Designing a minibinder against a phosphopantetheine-binding protein

Our target was a phosphopantetheine-binding protein from Actinomycetes, or possibly one domain of it. The site was mostly helical, with a hydrophobic patch flanked by arginines and acidic side chains.

The target sequence: MSVSTDELITEITGIVAEELGVSTEAVSPDADLRAVEGADSVKVLRVIARIERAHDVELEDEEVFGASTVREVAEVLQRALAETAAV

The starting binder, 70 residues long: SEEEIRALEAKLRQAQDARAHAIDLLEPLEARPGSLSDEEREVYEDLKKVRAAIERFMPMVRQEIREEMQ

The predicted pose of the binder on its target:
């Protein structure tokens, strides 16, 4: 059973909201994460580290630094999970 | 082009600022290595990963700038 992108978006939104100290309603999946109130690049990268720990994956730096939104991070994560499952 | 170089330079400045910020957050945790709570240790490990990722990213951006300037 694969994890849907919508489920990943929900999970990542929660992590982002917690890290930034805002409500989940303040984190639009398609808005630039660095524009969210309370955001800075270190907090965003720490969200990535938390996601990697939660799913036991290592996301590619190029994909991480290229992802600007929760949806984009969810897509990167979904691809990484699919690679792990295909073994 | 000049627009591509400006965008790359902005990425590099953002990475430099993020690295400096991560170092500032790490300093108090590194000052107390044996007395970190479980929560503080998790933050410490996350910040080390963040610093390392930024340090891997910066030379990639610098190389792209050099290539665009030619």
């Amino acid at each position: 059973m694969s994890v849907s992108t919508d489920e990943l978006i929900t999970e990542i939104t929660g992590i982002v909201a917690e890290e930034l100290g805002v409500s989940t309603e303040a984190v639009s999946p398609d808005a630039d994460l660095r524009a969210v109130e309370g955001a800075d690049s270190v907090k965003v990268l720490r969200v990535i580290a938390r996601i990697e720990r939660a799913h036991d994956v290592e996301l590619e730096d190029e994909e991480v630094f290229g992802a600007s939104t929760v949806r984009e991070v969810a897509e990167v994560l979904q691809r990484a999970l699919a690679e792990t499952a295909a073994v | 082009s000049e627009e591509e170089i400006r965008a790359l330079e902005a990425k590099l400045r953002q990475a430099q600022d993020a690295r400096a910020h991560a170092i500032d957050l790490l300093e108090p945790l590194e000052a107390r290595p044996g007395s970190l709570s479980d929560e503080e240790r998790e933050v410490y490990e996350d910040l080390k990963k963040v610093r390392a990722a930024i340090e891997r990213f910066m030379p990639m951006v610098r190389q792209e700038i050099r290539e665009e300037m030619q």

The binder lay against the site mainly through its second helix. Nothing was measured at the bench: every structure and every change in binding was a computed prediction. Each round altered the best design so far, and only improvements were carried forward.

1. We began with R56E, in the binder's second helix, where Arg56 formed a salt bridge with the target's Asp61. The sequence containing it was predicted to bind far more loosely. It could not be placed reliably on the target, probably because an attraction had become a repulsion.

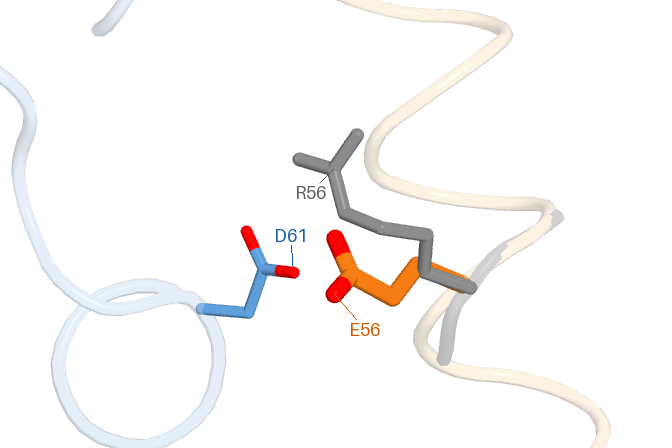
R56E overlaid on the earlier pose near Asp61, with the old side chain gray, the new one orange and the target's residues blue. These views use one predicted model apiece and draw its polar contacts as dashes; the description keeps to bonds found in a majority of the models.

2. E42K replaced a second-helix glutamate that lay against the target's Arg53 in a salt bridge. For this mutation, predicted binding was lower. No dependable arrangement emerged, and lysine presumably sat poorly beside another positive charge.

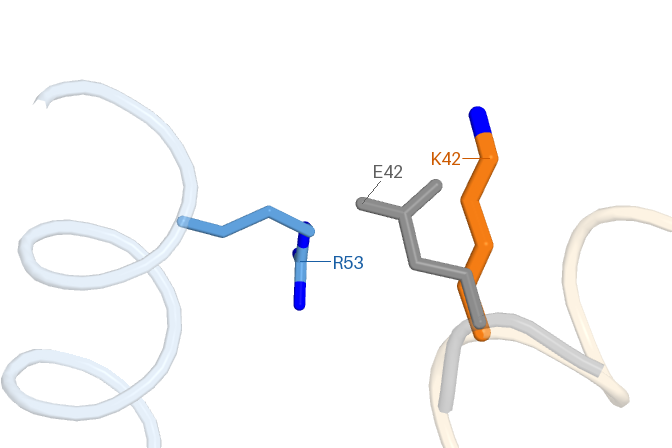
E42K beside the target's Arg53.

3. A22E took us to the first helix, where Ala22 grazed the target's Val42. What happened to computed binding was that it fell steeply. The binder's position became uncertain, perhaps because a larger, charged group did not suit that hydrophobic neighbor.

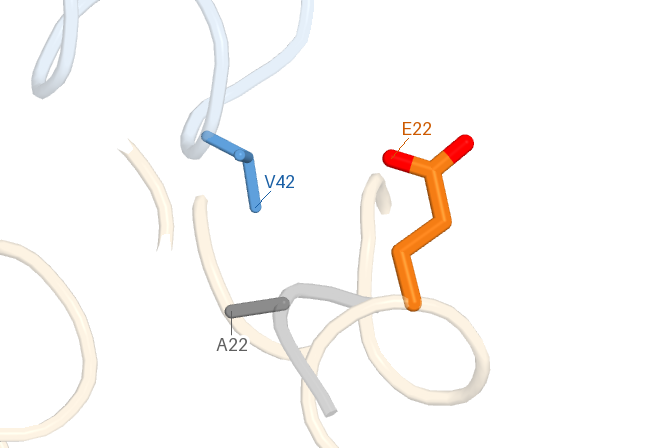
A22E overlaid on the earlier pose, near the target's Val42.

4. F57Y added a hydroxyl to a second-helix ring resting on the target's Phe65. Basically, it pushed predicted binding upward, and it was carried forward. Tyrosine kept the same partner, so the contacts did not explain the gain.

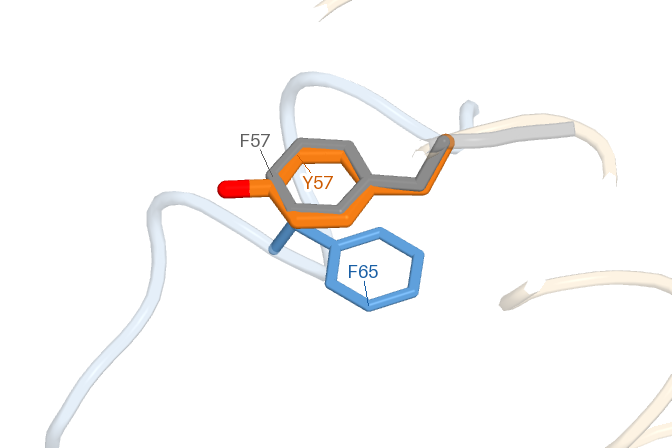
F57Y beside the target's Phe65.

5. Let's talk about V43I+I54E. In the second helix, Val43 touched the target's Arg46, and Ile54 its Leu45. The pair badly hurt predicted binding and left no trustworthy complex. Burying a charge against leucine seemed the likelier cause, though neither mutation was tried alone.

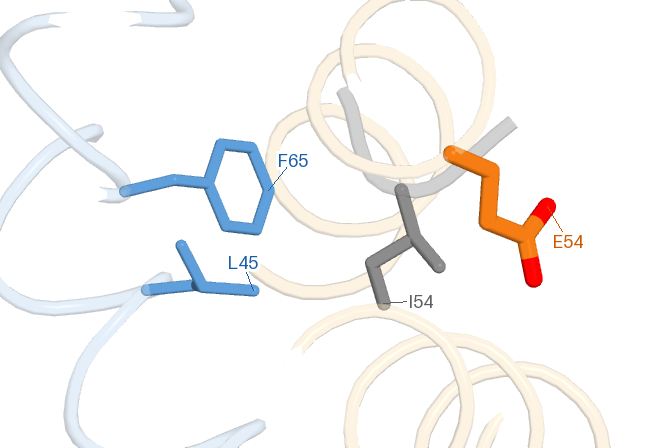
I54E overlaid on the earlier pose, near the target's Leu45 and Phe65.

6. V50S+I54R changed the middle of that helix, where Val50 met the target's Val42, Leu45 and Arg46, and Ile54 shared Leu45. This sequence was predicted to bind much more loosely, with no settled position. Two polar side chains probably made a poor cover for the hydrophobic patch.

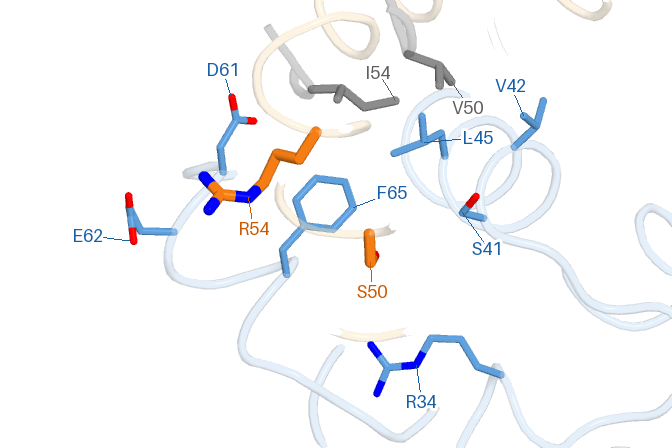
V50S+I54R with the target's Arg34, Ser41, Val42, Leu45, Asp61, Glu62 and Phe65.

7. E42R+Y57L replaced the binder's partners for the target's Arg53 and Phe65, respectively. For this pair, computed binding was far lower. No reliable complex formed in the model, and charge repulsion, loss of the ring or both could have been responsible.

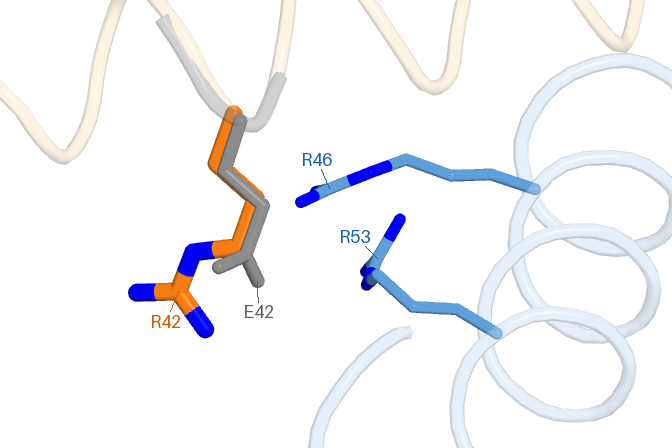
E42R overlaid on the earlier pose, near the target's Arg46 and Arg53.

8. A18L enlarged a first-helix alanine that just brushed the target's Ser41 and Val42. What predicted binding did was drop sharply. The binder had no convincing placement, which suggested too little room for leucine.

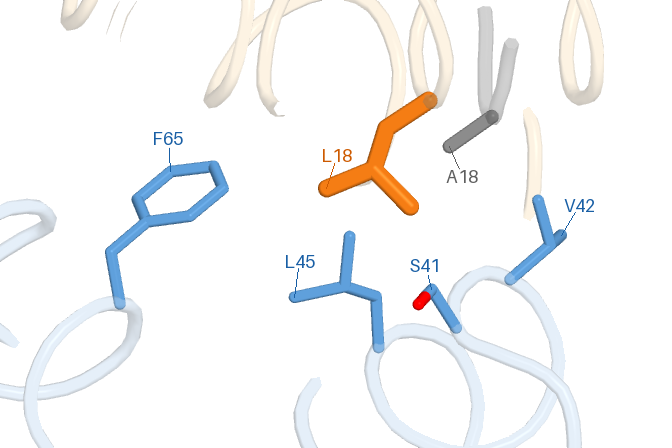
A18L with the target's Ser41, Val42, Leu45 and Phe65.

9. In E42M+A53G, the old glutamate paired with the target's Arg53, and the second-helix alanine sat on its Phe65. Basically, these mutations pushed modelled binding downward. Methionine touched Arg53 without a salt bridge, and glycine only skimmed the target's Asp61 and Phe65. The binder's Arg56 settled against Asp61, while its Val50 lost the target's Val42. Either mutation could have carried the cost.

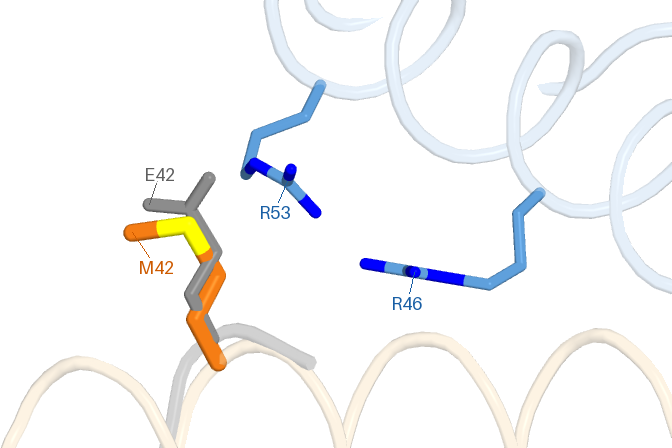
E42M near the target's Arg46 and Arg53.

10. Let's turn to A18Q+V50I. The binder's Ala18 lightly touched the target's Ser41 and Val42, while Val50 covered the target's Val42, Leu45 and Arg46. The pair greatly hurt predicted binding. Yet the binder's Gln18, His21, Leu25 and Ile54 gained packing against the target's Ser41, Asp40, Val42 and Phe65, respectively. Its Ile50 lost Val42, so the added bulk may have shifted the helices into a poorer fit.

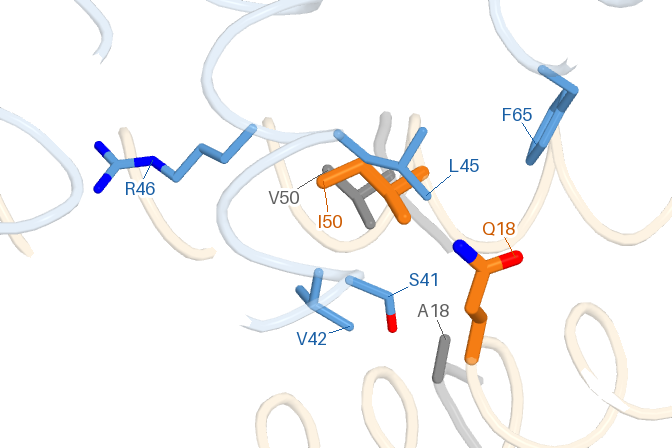
A18Q+V50I with the target's Ser41, Val42, Leu45, Arg46 and Phe65.

11. Q14E+E27R altered two first-helix residues that had no lasting contact with the target. The sequence containing them was predicted to bind more tightly, and both were kept. Glu14 made a salt bridge to the target's Arg34 and a hydrogen bond to its Ser41, while the binder's Arg27 found no steady partner. That pointed to Glu14, although no variant separated the two.

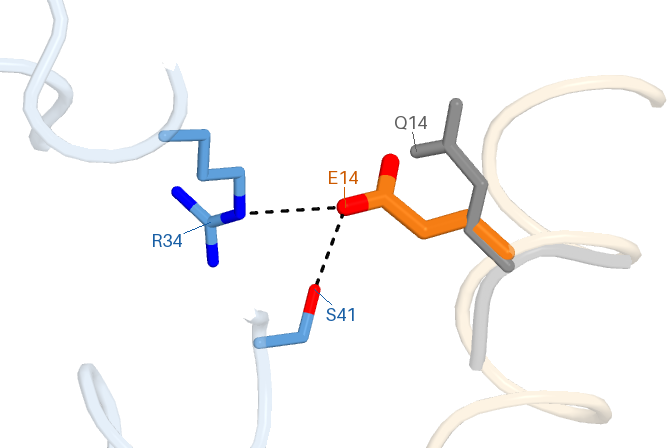
Q14E with the target's Arg34 and Ser41.

12. V43Y replaced the binder's valine lying against the target's Arg46. For this mutation, computed binding was higher, and it joined the best design so far. Tyr43 met the same arginine, and its ring plausibly offered a broader surface for the flat, positive end of that side chain.

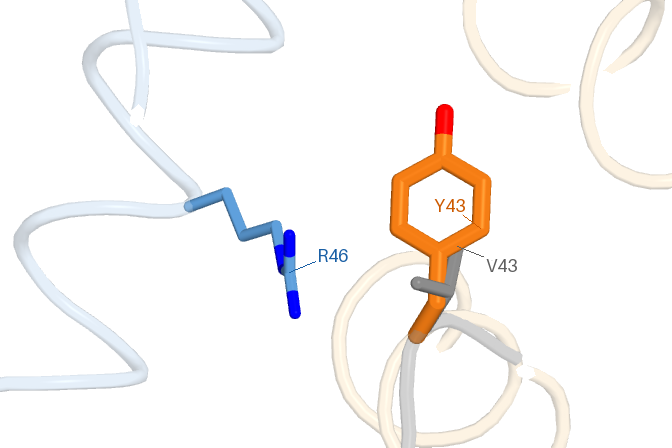
V43Y beside the target's Arg46.

13. K49N shortened a second-helix lysine that scarcely reached the target's Ala49. What happened to predicted binding was that it went down. Asparagine held no steady contact, while the binder's Ile54 picked up the target's Phe65. These changes did not readily explain the loss.

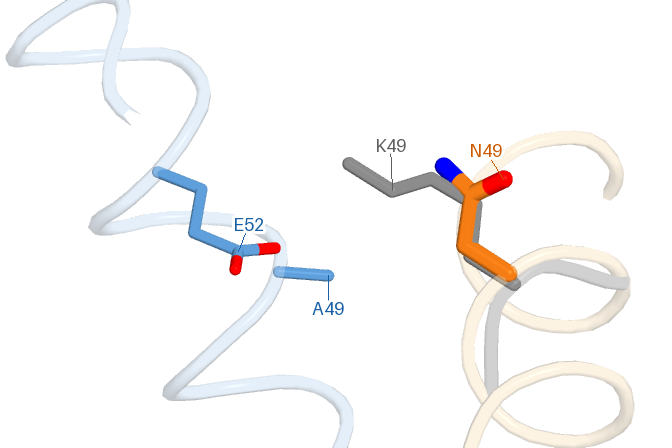
K49N with the target's Ala49 and Glu52.

14. Y57I exchanged the binder's ring on the target's Phe65 for a branched side chain. Basically, it pushed expected binding downward. Ile57 touched the target's Asp61, Glu62 and Phe65, but the binder's Ala53 came away from Phe65. An aromatic ring probably fitted this corner better.

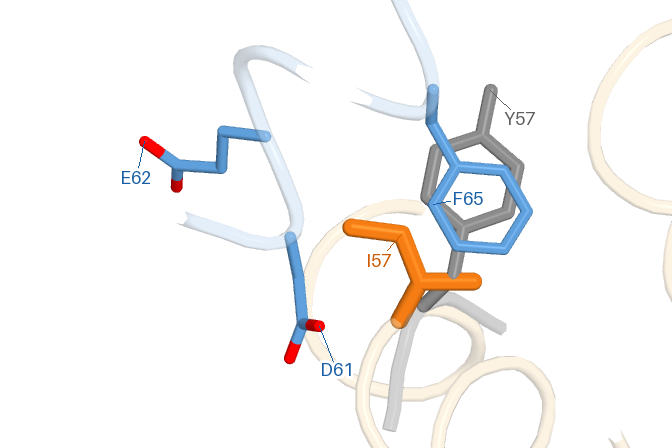
Y57I with the target's Asp61, Glu62 and Phe65.

15. Let's talk about R56K, which swapped one positive residue for another at the salt bridge to the target's Asp61. It hurt predicted binding severely. Lysine still made the bridge and also leaned on Asp61, so charge alone was apparently insufficient. Arginine's reach or hydrogen-bonding geometry may have mattered.

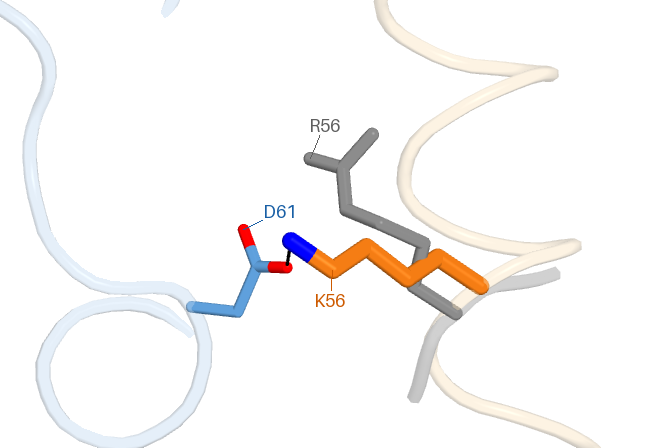
R56K beside the target's Asp61.

16. A22V+Y43T changed the alanine at the edge of the target's Val42 and the tyrosine on its Arg46. This sequence was predicted to bind far more loosely. The binder's Val22 now pressed on Val42, its Val50 lost that contact, and its Thr43 touched and hydrogen-bonded to Arg46. Crowding, the missing ring or both might have been to blame.

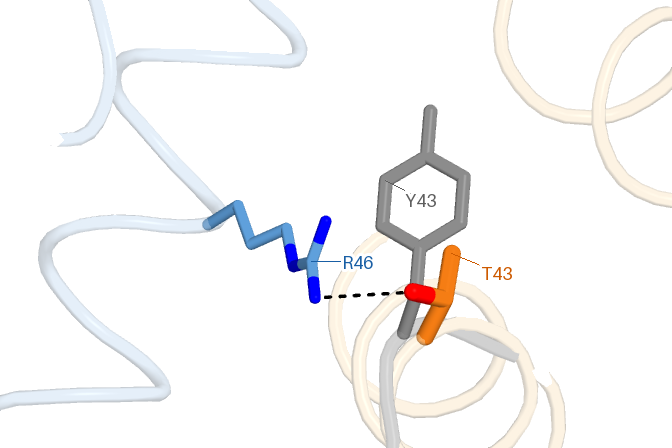
Y43T beside the target's Arg46.

17. M60R replaced a second-helix methionine resting against the target's Glu62. For this mutation, predicted binding was about steady, so methionine stayed. Arginine kept the contact and added a salt bridge to Glu62, whose benefit was perhaps offset by the cost of taking water away from both charges.

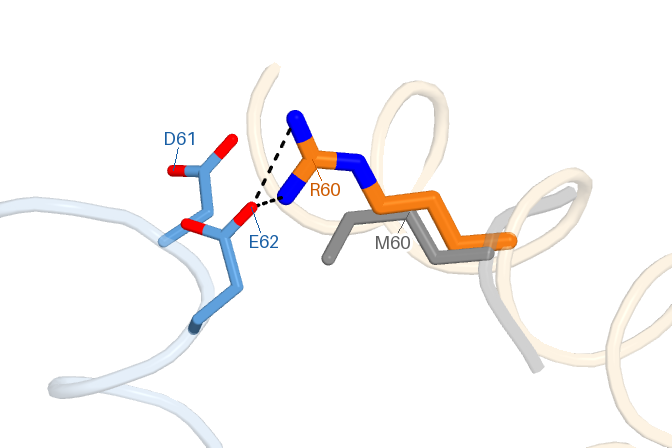
M60R with the target's Asp61 and Glu62.

The best design overall carried Q14E+E27R+V43Y+F57Y. It was predicted to bind far better than the start, and its interface was modelled with confidence.

Its sequence: SEEEIRALEAKLREAQDARAHAIDLLRPLEARPGSLSDEEREYYEDLKKVRAAIERYMPMVRQEIREEMQ

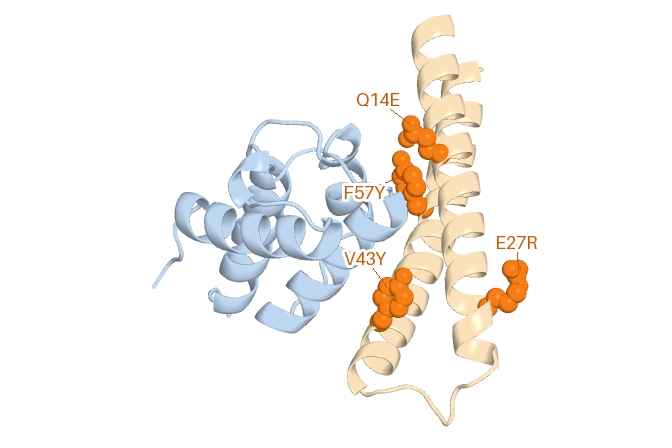
The final complex, with the target pale blue, the binder pale orange and the side chains that differ from the start as orange spheres.

So what did this target want from a binder? The predictions favored a second helix with a hydrophobic center: Val50 and Ile54 over the target's Val42 and Leu45 patch, and Ala53 and an aromatic residue at 57 against its Phe65. Tyrosine was the best residue tried at binder position 57, and also at 43, facing the target's Arg46.

Around that center, they favored complementary charges. The binder's Glu42 faced the target's Arg53, and its Asp46, never varied, bridged the target's Arg46 and Arg53. Opposite the target's Asp61, binder position 56 called specifically for arginine. Elsewhere on the binder, lysine beat asparagine at 49, position 60 took methionine or arginine, and Glu14 with Arg27 was favored as a pair.

The predictions argued against facing the target's charges with like ones, putting polar residues at binder positions 50 and 54, and enlarging the binder's Ala18 or Ala22, though some of that evidence came from combined mutations. They also gave no reason to chase extra contacts at the expense of the existing fit.